Designing an antibody Fv against a RidA family protein

A histidine on a loop near the N-terminus is the landmark of this site on a RidA family protein. Around it lie more loops and a pair of helices that mix charged and hydrophobic side chains.

The target sequence: MEFIHTNHSKFSSGHYCPAIIHDGIAYISGQLPINYDLKEKFPKGSLKDQVKQALSNLEAVLIQCGSSRKSVLKTTVYVSDIDGWEEVNQTYAEFFGEHKPARTIVPTAGLHFNSLIEIDAVAAVESEENKG

The starting antibody: VH: DVQLQESGPSLVKPSQTLSLTCSVTGDSITDDLWSWIRKFPGNRLEYMGYVSFFGVEYYNPSLKSRISITRDTSKNQYYLDLNSVTTEDTATYYCANARLQYWGQGTLVTVSA VL: DIVLTQSPATLSVTPGNSVSLSCRASQSVHKYLHWYQQKSHESPRLLIKAASRPESGIPSRFSGSGSGTDFTLSINSVETEDFGMYFCQQSYILPSTFGGGTKLEIK

Predicted structure:
Amino acid sequence: MEFIHTNHSKFSSGHYCPAIIHDGIAYISGQLPINYDLKEKFPKGSLKDQVKQALSNLEAVLIQCGSSRKSVLKTTVYVSDIDGWEEVNQTYAEFFGEHKPARTIVPTAGLHFNSLIEIDAVAAVESEENKG
Amino acid sequence: DVQLQESGPSLVKPSQTLSLTCSVTGDSITDDLWSWIRKFPGNRLEYMGYVSFFGVEYYNPSLKSRISITRDTSKNQYYLDLNSVTTEDTATYYCANARLQYWGQGTLVTVSA
Amino acid sequence: DIVLTQSPATLSVTPGNSVSLSCRASQSVHKYLHWYQQKSHESPRLLIKAASRPESGIPSRFSGSGSGTDFTLSINSVETEDFGMYFCQQSYILPSTFGGGTKLEIK
């Protein structure tokens, strides 16, 4: 069992790890649409901007796990307003391209920091051995 | 398998913009994150920044008002622009992937009058 | 910025002997510390990733150890092709930073 550390964990005191790798599978915590590398404290911009940021945060964690967009097995997409789903889906589909992970969409009453989206993932580790 | 090649001018005058191109073969630039690094005379290496799949940028704070990293996925290229250069920007410039596994050969850029 | 301090600056060794190169971080970088070799007129070559994991194709005489702030690159039975510069790099906090390097040269 390997615990993955990211720069993002310095901005949270929560009881969670950015990702855990076990038996060649990465279990990735929910990604909020906050640009931690610029030390931003809150989401910025439109729904589309927030989807792009959340997916960019997911991409960074995937790389830290030795994975990629093409090795994502499952996503859970939390949306604060289900009526915005078509816009979310357009950007989501652009990110994954021809790869289509298993997916669950969850409408919520609200997300931390008034985020419009949060996304988690389960992904395969891409080394020659699926154990890191 | 993956190959990176820097191209651009070897000489730039002070106050002008240094512009470099990284050409990537053997992989699509949409399948990784791509960075610029430079090495000064005296062997000091500096990480300059990256651009993500959706164009989310990170720039080293030492450069943030002068630097731009952009991409063109149709050409499988990404670019460095560094504005208002001085002689202190003389360095060998490298492009590299996110984990710095794959590096270009490097291109020496000299900034002088 | 996280400062990486490498020591020694220069290390002279007779081929066949073993050496250790040190990298010390100004704050914890966990295991996100990497080692590179750079020979004259070449690009940096990744040797060891995540403190102790060899990159594919790296000779077994290279090994890495440490976590947190203190890291070591070990070269057992140095060969003539090993002479050159060695850099450590942290990827934990942006901007990523590099050590000043250790020059490994023939004694």

HC and LC mark residues of the antibody's heavy and light chains, numbered sequentially along each; residues without either prefix belong to the target. Every structure and every change in binding here is computed, not measured.

At the start, LC H30, LC Y32 and LC Y92 gather around the target histidine, H5. HC F53 and HC F54 lie against the helices near F95, and HC D31 pairs with R69 and K70. Each mutant is made from, and compared with, the best design so far, called the incumbent.

What verdict would you give HC F53→L? Unfavourable; predicted binding goes down. The phenylalanine, in CDR-H2, rests against R69, E94 and F95. With leucine the antibody cannot be placed reliably, so there are no new contacts to read. A flat ring may suit the arginine and the neighbouring aromatic better than a smaller, branched side chain does. HC F53 stays.

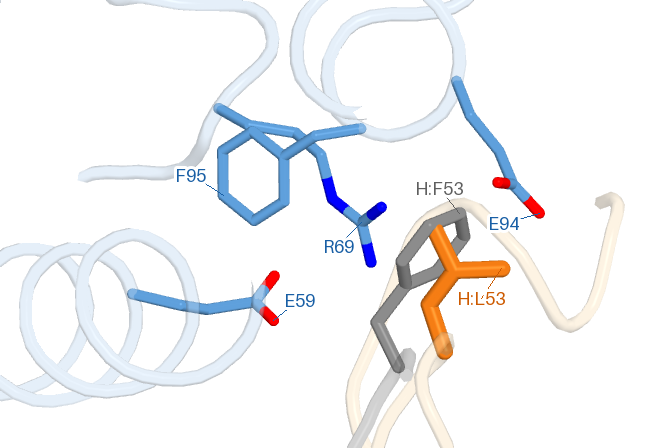
HC F53→L near target E59, R69, E94 and F95, with the old side chain gray, the new one orange and target residues blue. Here and below, any dashes link polar atoms that lie close in one sampled model; the text counts only contacts that most of the models share.

Is LC H30→Y harmful or helpful? Helpful, according to the prediction. This CDR-L1 position leans on H5 both before and after, so the list of partners does not explain the gain. The larger tyrosine ring plausibly covers the target histidine more fully. This mutant becomes the incumbent.

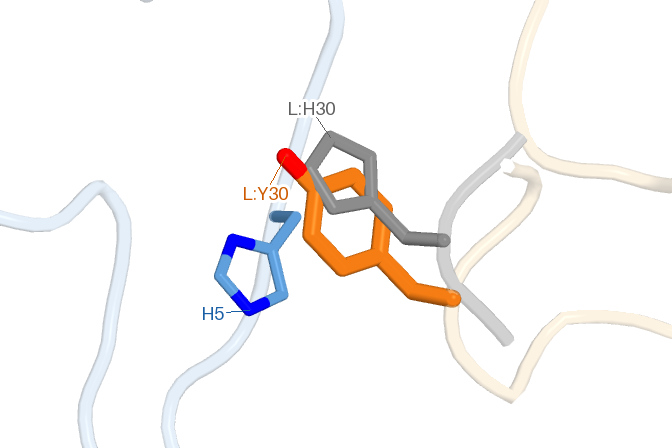
LC H30→Y beside target H5.

If only improvements are worth keeping, does LC I93→D qualify? It doesn't; predicted binding is flat. The isoleucine, in CDR-L3, touches N7. Aspartate keeps that contact, hydrogen-bonds to N7 and forms a salt bridge with K39, while LC Y92 also reaches N7. The cost of taking water away from a carboxylate may cancel what these bonds offer. The edit is dropped.

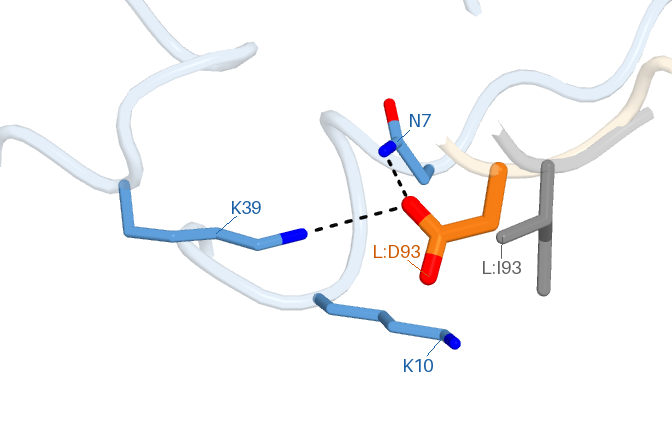
LC I93→D with target N7, K10 and K39.

How does LC Y92→F affect the bound state? Its predicted stability is about the same. The tyrosine, also in CDR-L3, lies against H5 and T6. Phenylalanine keeps both and touches N7 too, which suggests that the hydroxyl adds little here. The incumbent stands.

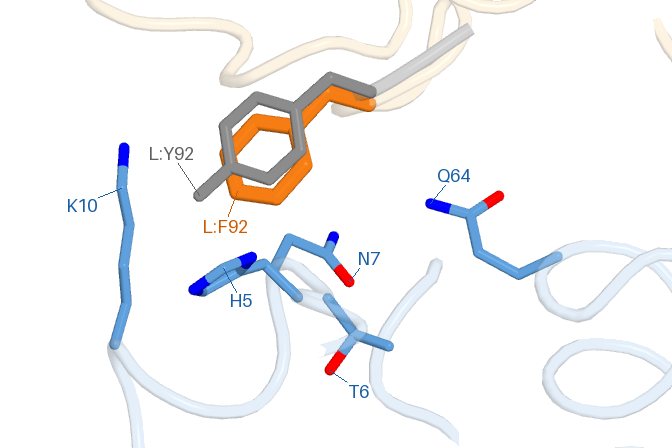
LC Y92→F with target H5, T6, N7, K10 and Q64.

Would LC Y32→S compromise the antibody's hold on the target? Yes, the predicted hold is far weaker. This CDR-L1 tyrosine sits against H5 and Q64 and hydrogen-bonds to the H5 backbone. The serine mutant yields no trustworthy model of the complex. Serine is much shorter, and in this design nothing seems to make up for the missing ring. The edit is not kept.

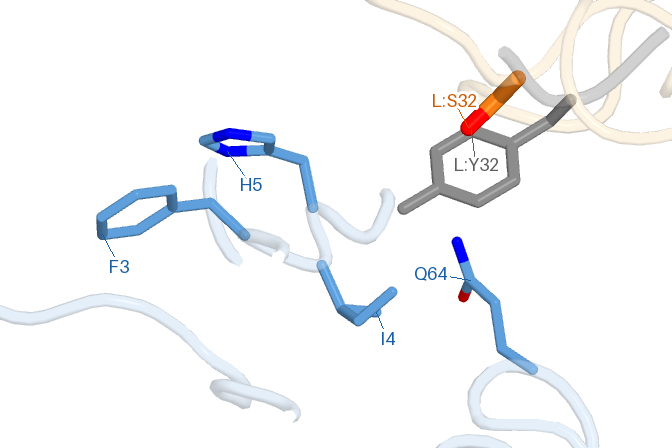
LC Y32→S with target F3, I4, H5 and Q64.

Does HC S52→N make this a weaker binder? Not weaker; it is predicted to be stronger. Both side chains hydrogen-bond from CDR-H2 to S56 on a target helix, and nearby HC F54 loses touch with E94. The contacts offer no clear reason, though the longer amide may meet S56 at a better distance or angle. HC N52 joins the incumbent.

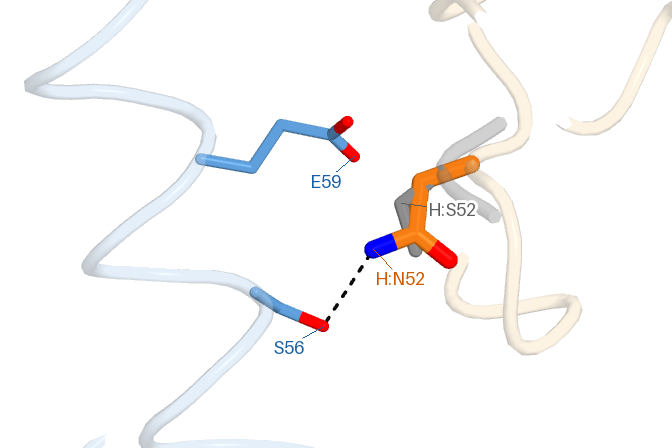
HC S52→N with target S56 and E59.

What is the verdict on HC R99→Q? Neutral; computed binding hardly moves. The arginine, in CDR-H3, lies against I63. Glutamine does too, and adds a hydrogen bond to the I63 backbone. Both have a nonpolar stem to offer the isoleucine, so the charge at the tip appears dispensable. HC R99 remains.

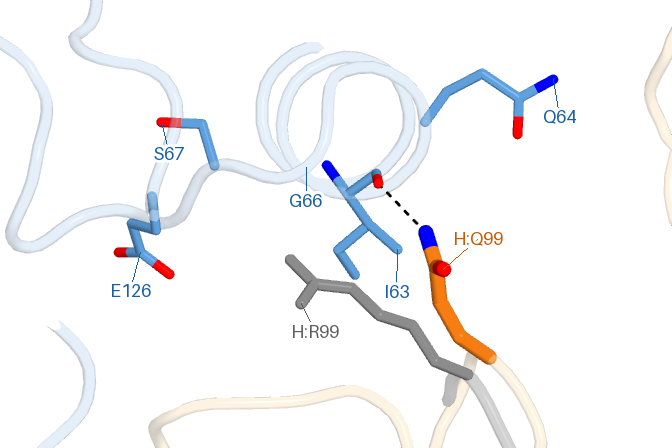
HC R99→Q with target I63, Q64, G66, S67 and E126.

Does HC F54→W help or harm? It harms, the prediction says. Tryptophan meets the same helical residues as phenylalanine: K52, L55, T91 and F95. Elsewhere HC D31 loses its salt bridge with R69 and comes to rest against K70, while LC R53 pairs with E2. The bulkier ring may fit this largely hydrophobic patch less well and nudge its neighbours. Phenylalanine is retained.

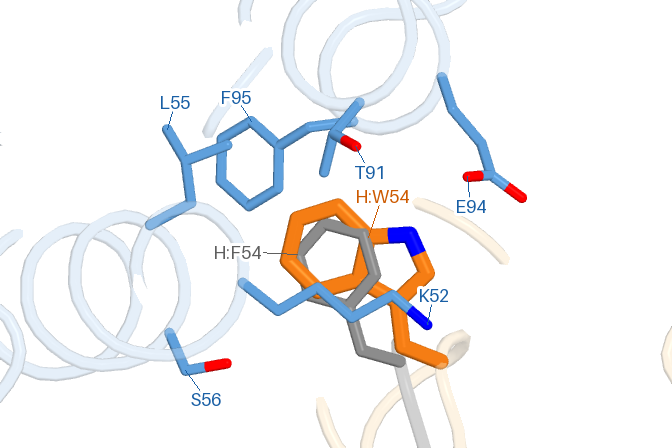
HC F54→W with target K52, L55, S56, T91, E94 and F95.

Does LC L94→Y earn a place as an improvement? It doesn't; predicted binding falls sharply. The leucine, in CDR-L3, touches D37. With tyrosine the antibody shifts on the target, and this residue instead hydrogen-bonds to N7 through its own backbone. HC D31 loses its salt bridges to R69 and K70, and HC Y50 its hydrogen bond to D37.

New contacts form, HC Y50 with I63, HC Y58 with the S56 backbone and HC R99 with E126, but they do not compensate. The rigid ring probably cannot be accommodated beside D37. The incumbent is unchanged.

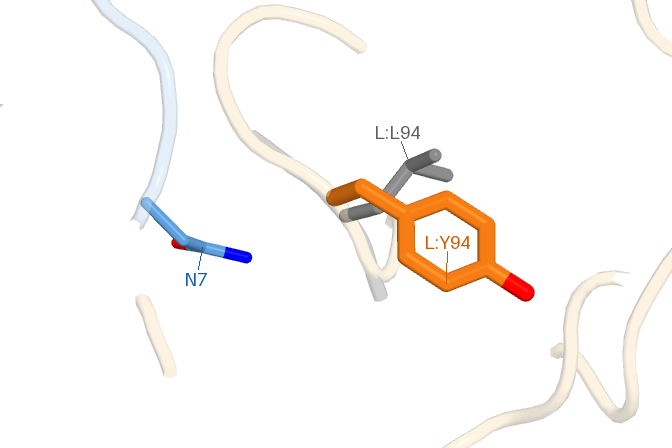
LC L94→Y with target N7, the old binder laid onto the new pose.

What does LC L94→M do to the bound state? It is predicted to stabilise it. Methionine touches D37 as leucine does. HC Y58 now reaches L38, LC Y32 hydrogen-bonds to Q64, and LC E55 is no longer close to the like-charged E128, although the salt bridge from HC D31 to R69 goes. A slim, flexible chain may settle where branched leucine fits less well and tyrosine fits poorly. This mutant is the new incumbent.

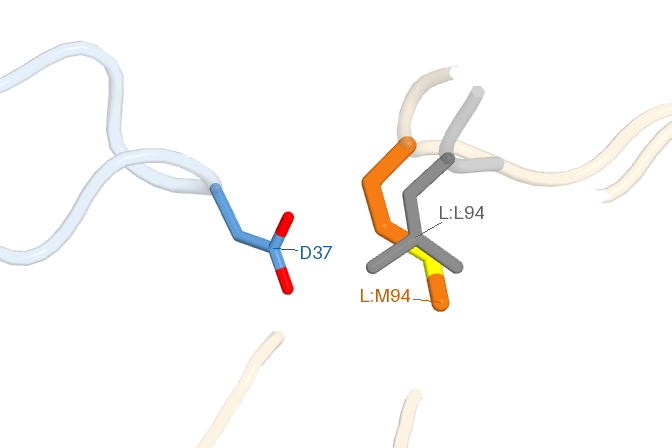
LC L94→M beside target D37.

Would HC L33→P together with LC I93→D loosen the hold? Yes, the modelled hold weakens. In CDR-H1, leucine lies against E59, whereas proline only grazes E59 and I63. On the light chain, isoleucine merely brushes N7, K10 and K39, and aspartate hydrogen-bonds to N7. The hydrogen bonds from the HC T30 backbone to R69 and from LC Y32 to Q64 vanish, as does the contact of HC Y58 with L38.

Since the aspartate alone was neutral earlier, suspicion falls on proline, which can distort a loop, but it is never tested alone. Neither edit is kept.

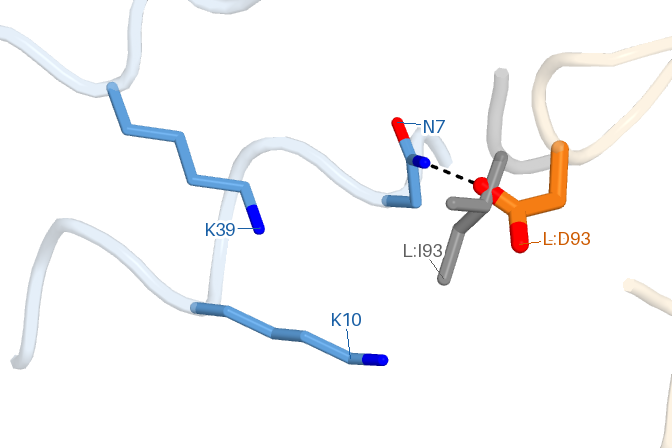
LC I93→D with target N7, K10 and K39.

On the present incumbent, does LC Y92→F give a weaker binder? Not weaker, just equivalent in the prediction. The tyrosine now hydrogen-bonds to the T6 backbone as well as touching H5, T6 and N7. Phenylalanine gives up the bond but keeps those neighbours, and HC D31 regains its salt bridge with R69. The ring seems to be the useful part. Tyrosine stays.

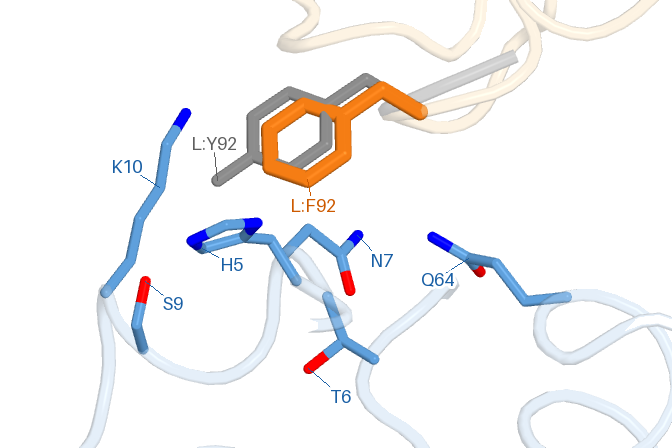
LC Y92→F with target H5, T6, N7, S9, K10 and Q64.

How would you judge LC K31→N? Neutral; predicted binding is level. The CDR-L1 lysine forms a salt bridge with E2, on a target strand, while asparagine finds no consistent partner. This charge pair is apparently worth little, perhaps because water can satisfy both ends. The lysine is left in place.

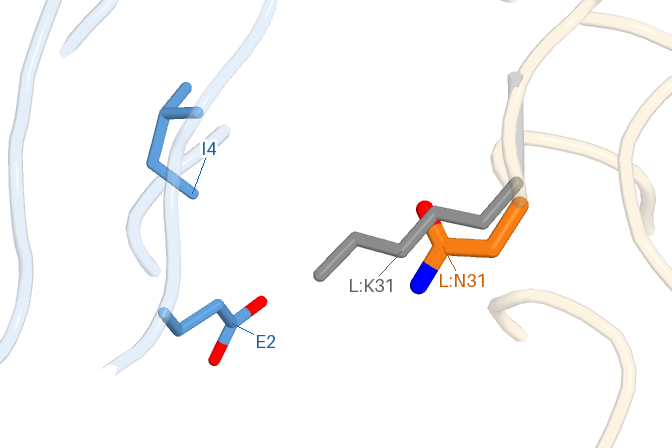
LC K31→N with target E2 and I4.

Are LC Y32→S and LC R53→K, made together, harmful or helpful? Helpful, as computed. Serine gives up the tyrosine's contacts with H5 but still hydrogen-bonds to Q64. In CDR-L2, the arginine has no lasting partner, while lysine forms a salt bridge with E2, which LC K31 releases. LC E55 again comes near the like-charged E128.

The same serine alone was predicted to be very damaging, but that design also lacked HC N52 and LC M94. The lysine, the changed background or both could account for the difference, so neither edit can take the credit. Both enter the incumbent.

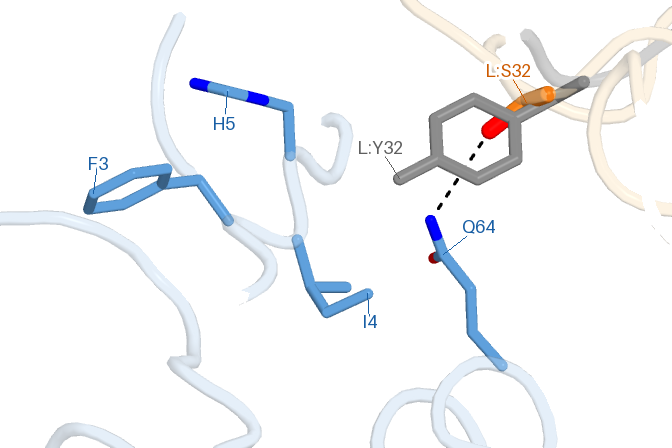
LC Y32→S with target F3, I4, H5 and Q64.

If only gains count, does HC F54→R qualify? It doesn't; predicted binding drops steeply. The phenylalanine nestles among K52, L55, T91 and F95, and with arginine no dependable arrangement of the complex emerges. A positive charge is probably unwelcome against hydrophobic residues and beside a lysine. Taken with the tryptophan mutant, this points to an uncharged ring of moderate size. HC F54 stays.

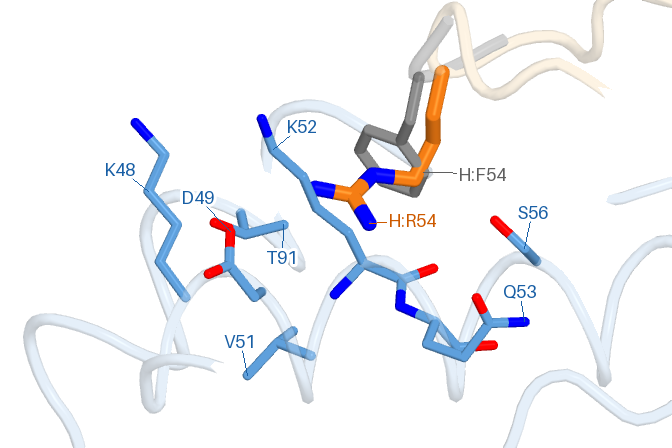
HC F54→R, laid onto the earlier design's pose, with target K52, Q53, S56, T91 and their neighbours.

With serine now at LC position 32, what does LC Y92→F do to the bound state? It is predicted to be essentially unaltered. The ring keeps H5, T6 and N7, and the bond to the T6 backbone goes. LC S32 loses its hydrogen bond to Q64, LC K49 loses a salt bridge with E128, and LC E55 is relieved of that same glutamate's like charge. Again the hydroxyl looks optional, and the incumbent stands.

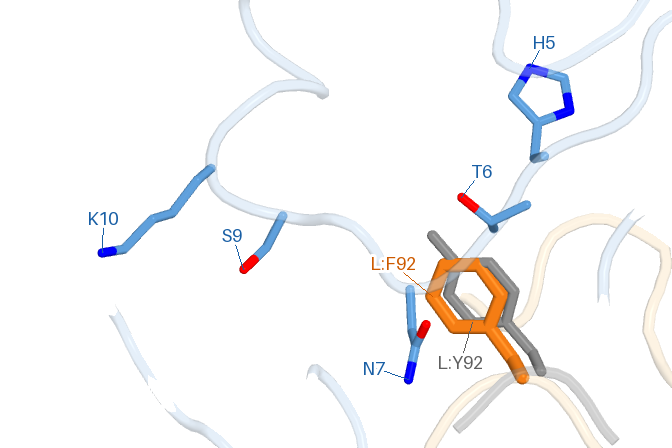
LC Y92→F with target H5, T6, N7, S9 and K10.

The best design overall carries HC S52→N with LC H30→Y, LC Y32→S, LC R53→K and LC L94→M. It is predicted to bind far better than the starting antibody, and its interface is modelled with confidence.

Its sequence: VH: DVQLQESGPSLVKPSQTLSLTCSVTGDSITDDLWSWIRKFPGNRLEYMGYVNFFGVEYYNPSLKSRISITRDTSKNQYYLDLNSVTTEDTATYYCANARLQYWGQGTLVTVSA VL: DIVLTQSPATLSVTPGNSVSLSCRASQSVYKSLHWYQQKSHESPRLLIKAASKPESGIPSRFSGSGSGTDFTLSINSVETEDFGMYFCQQSYIMPSTFGGGTKLEIK

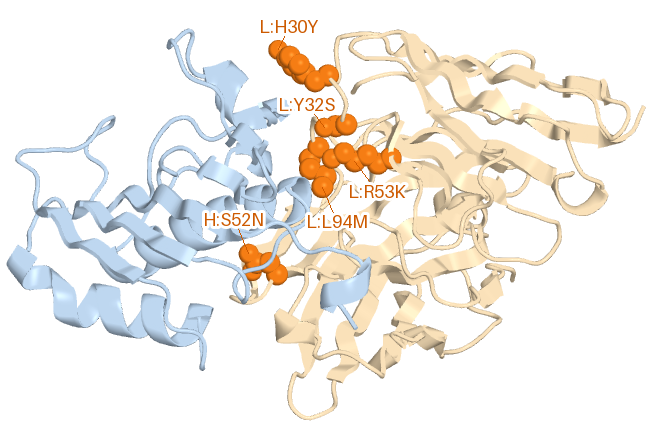
The whole final complex, with the target pale blue, the binder pale orange and the side chains that differ from the start as orange spheres.

Against the target's helices, the predictions favour phenylalanine at both HC 53 and HC 54, covering F95 and its neighbours, with asparagine at HC 52 bonding to S56. Around H5 they favour aromatic rings: tyrosine at LC 30, and either tyrosine or phenylalanine at LC 92. Beside D37 they favour flexible methionine at LC 94. Serine at LC 32, bonding to Q64, is supported only alongside LC K53, which pairs with E2, and the other retained edits.

The predictions argue against leucine at HC 53, tryptophan or arginine at HC 54, tyrosine at LC 94 and, less certainly, proline at HC 33. Adding or removing polar contacts through LC 31, LC 93 or HC 99 makes little computed difference. What this target seems to reward most is side chains of the proper size and shape, more than extra hydrogen bonds or salt bridges.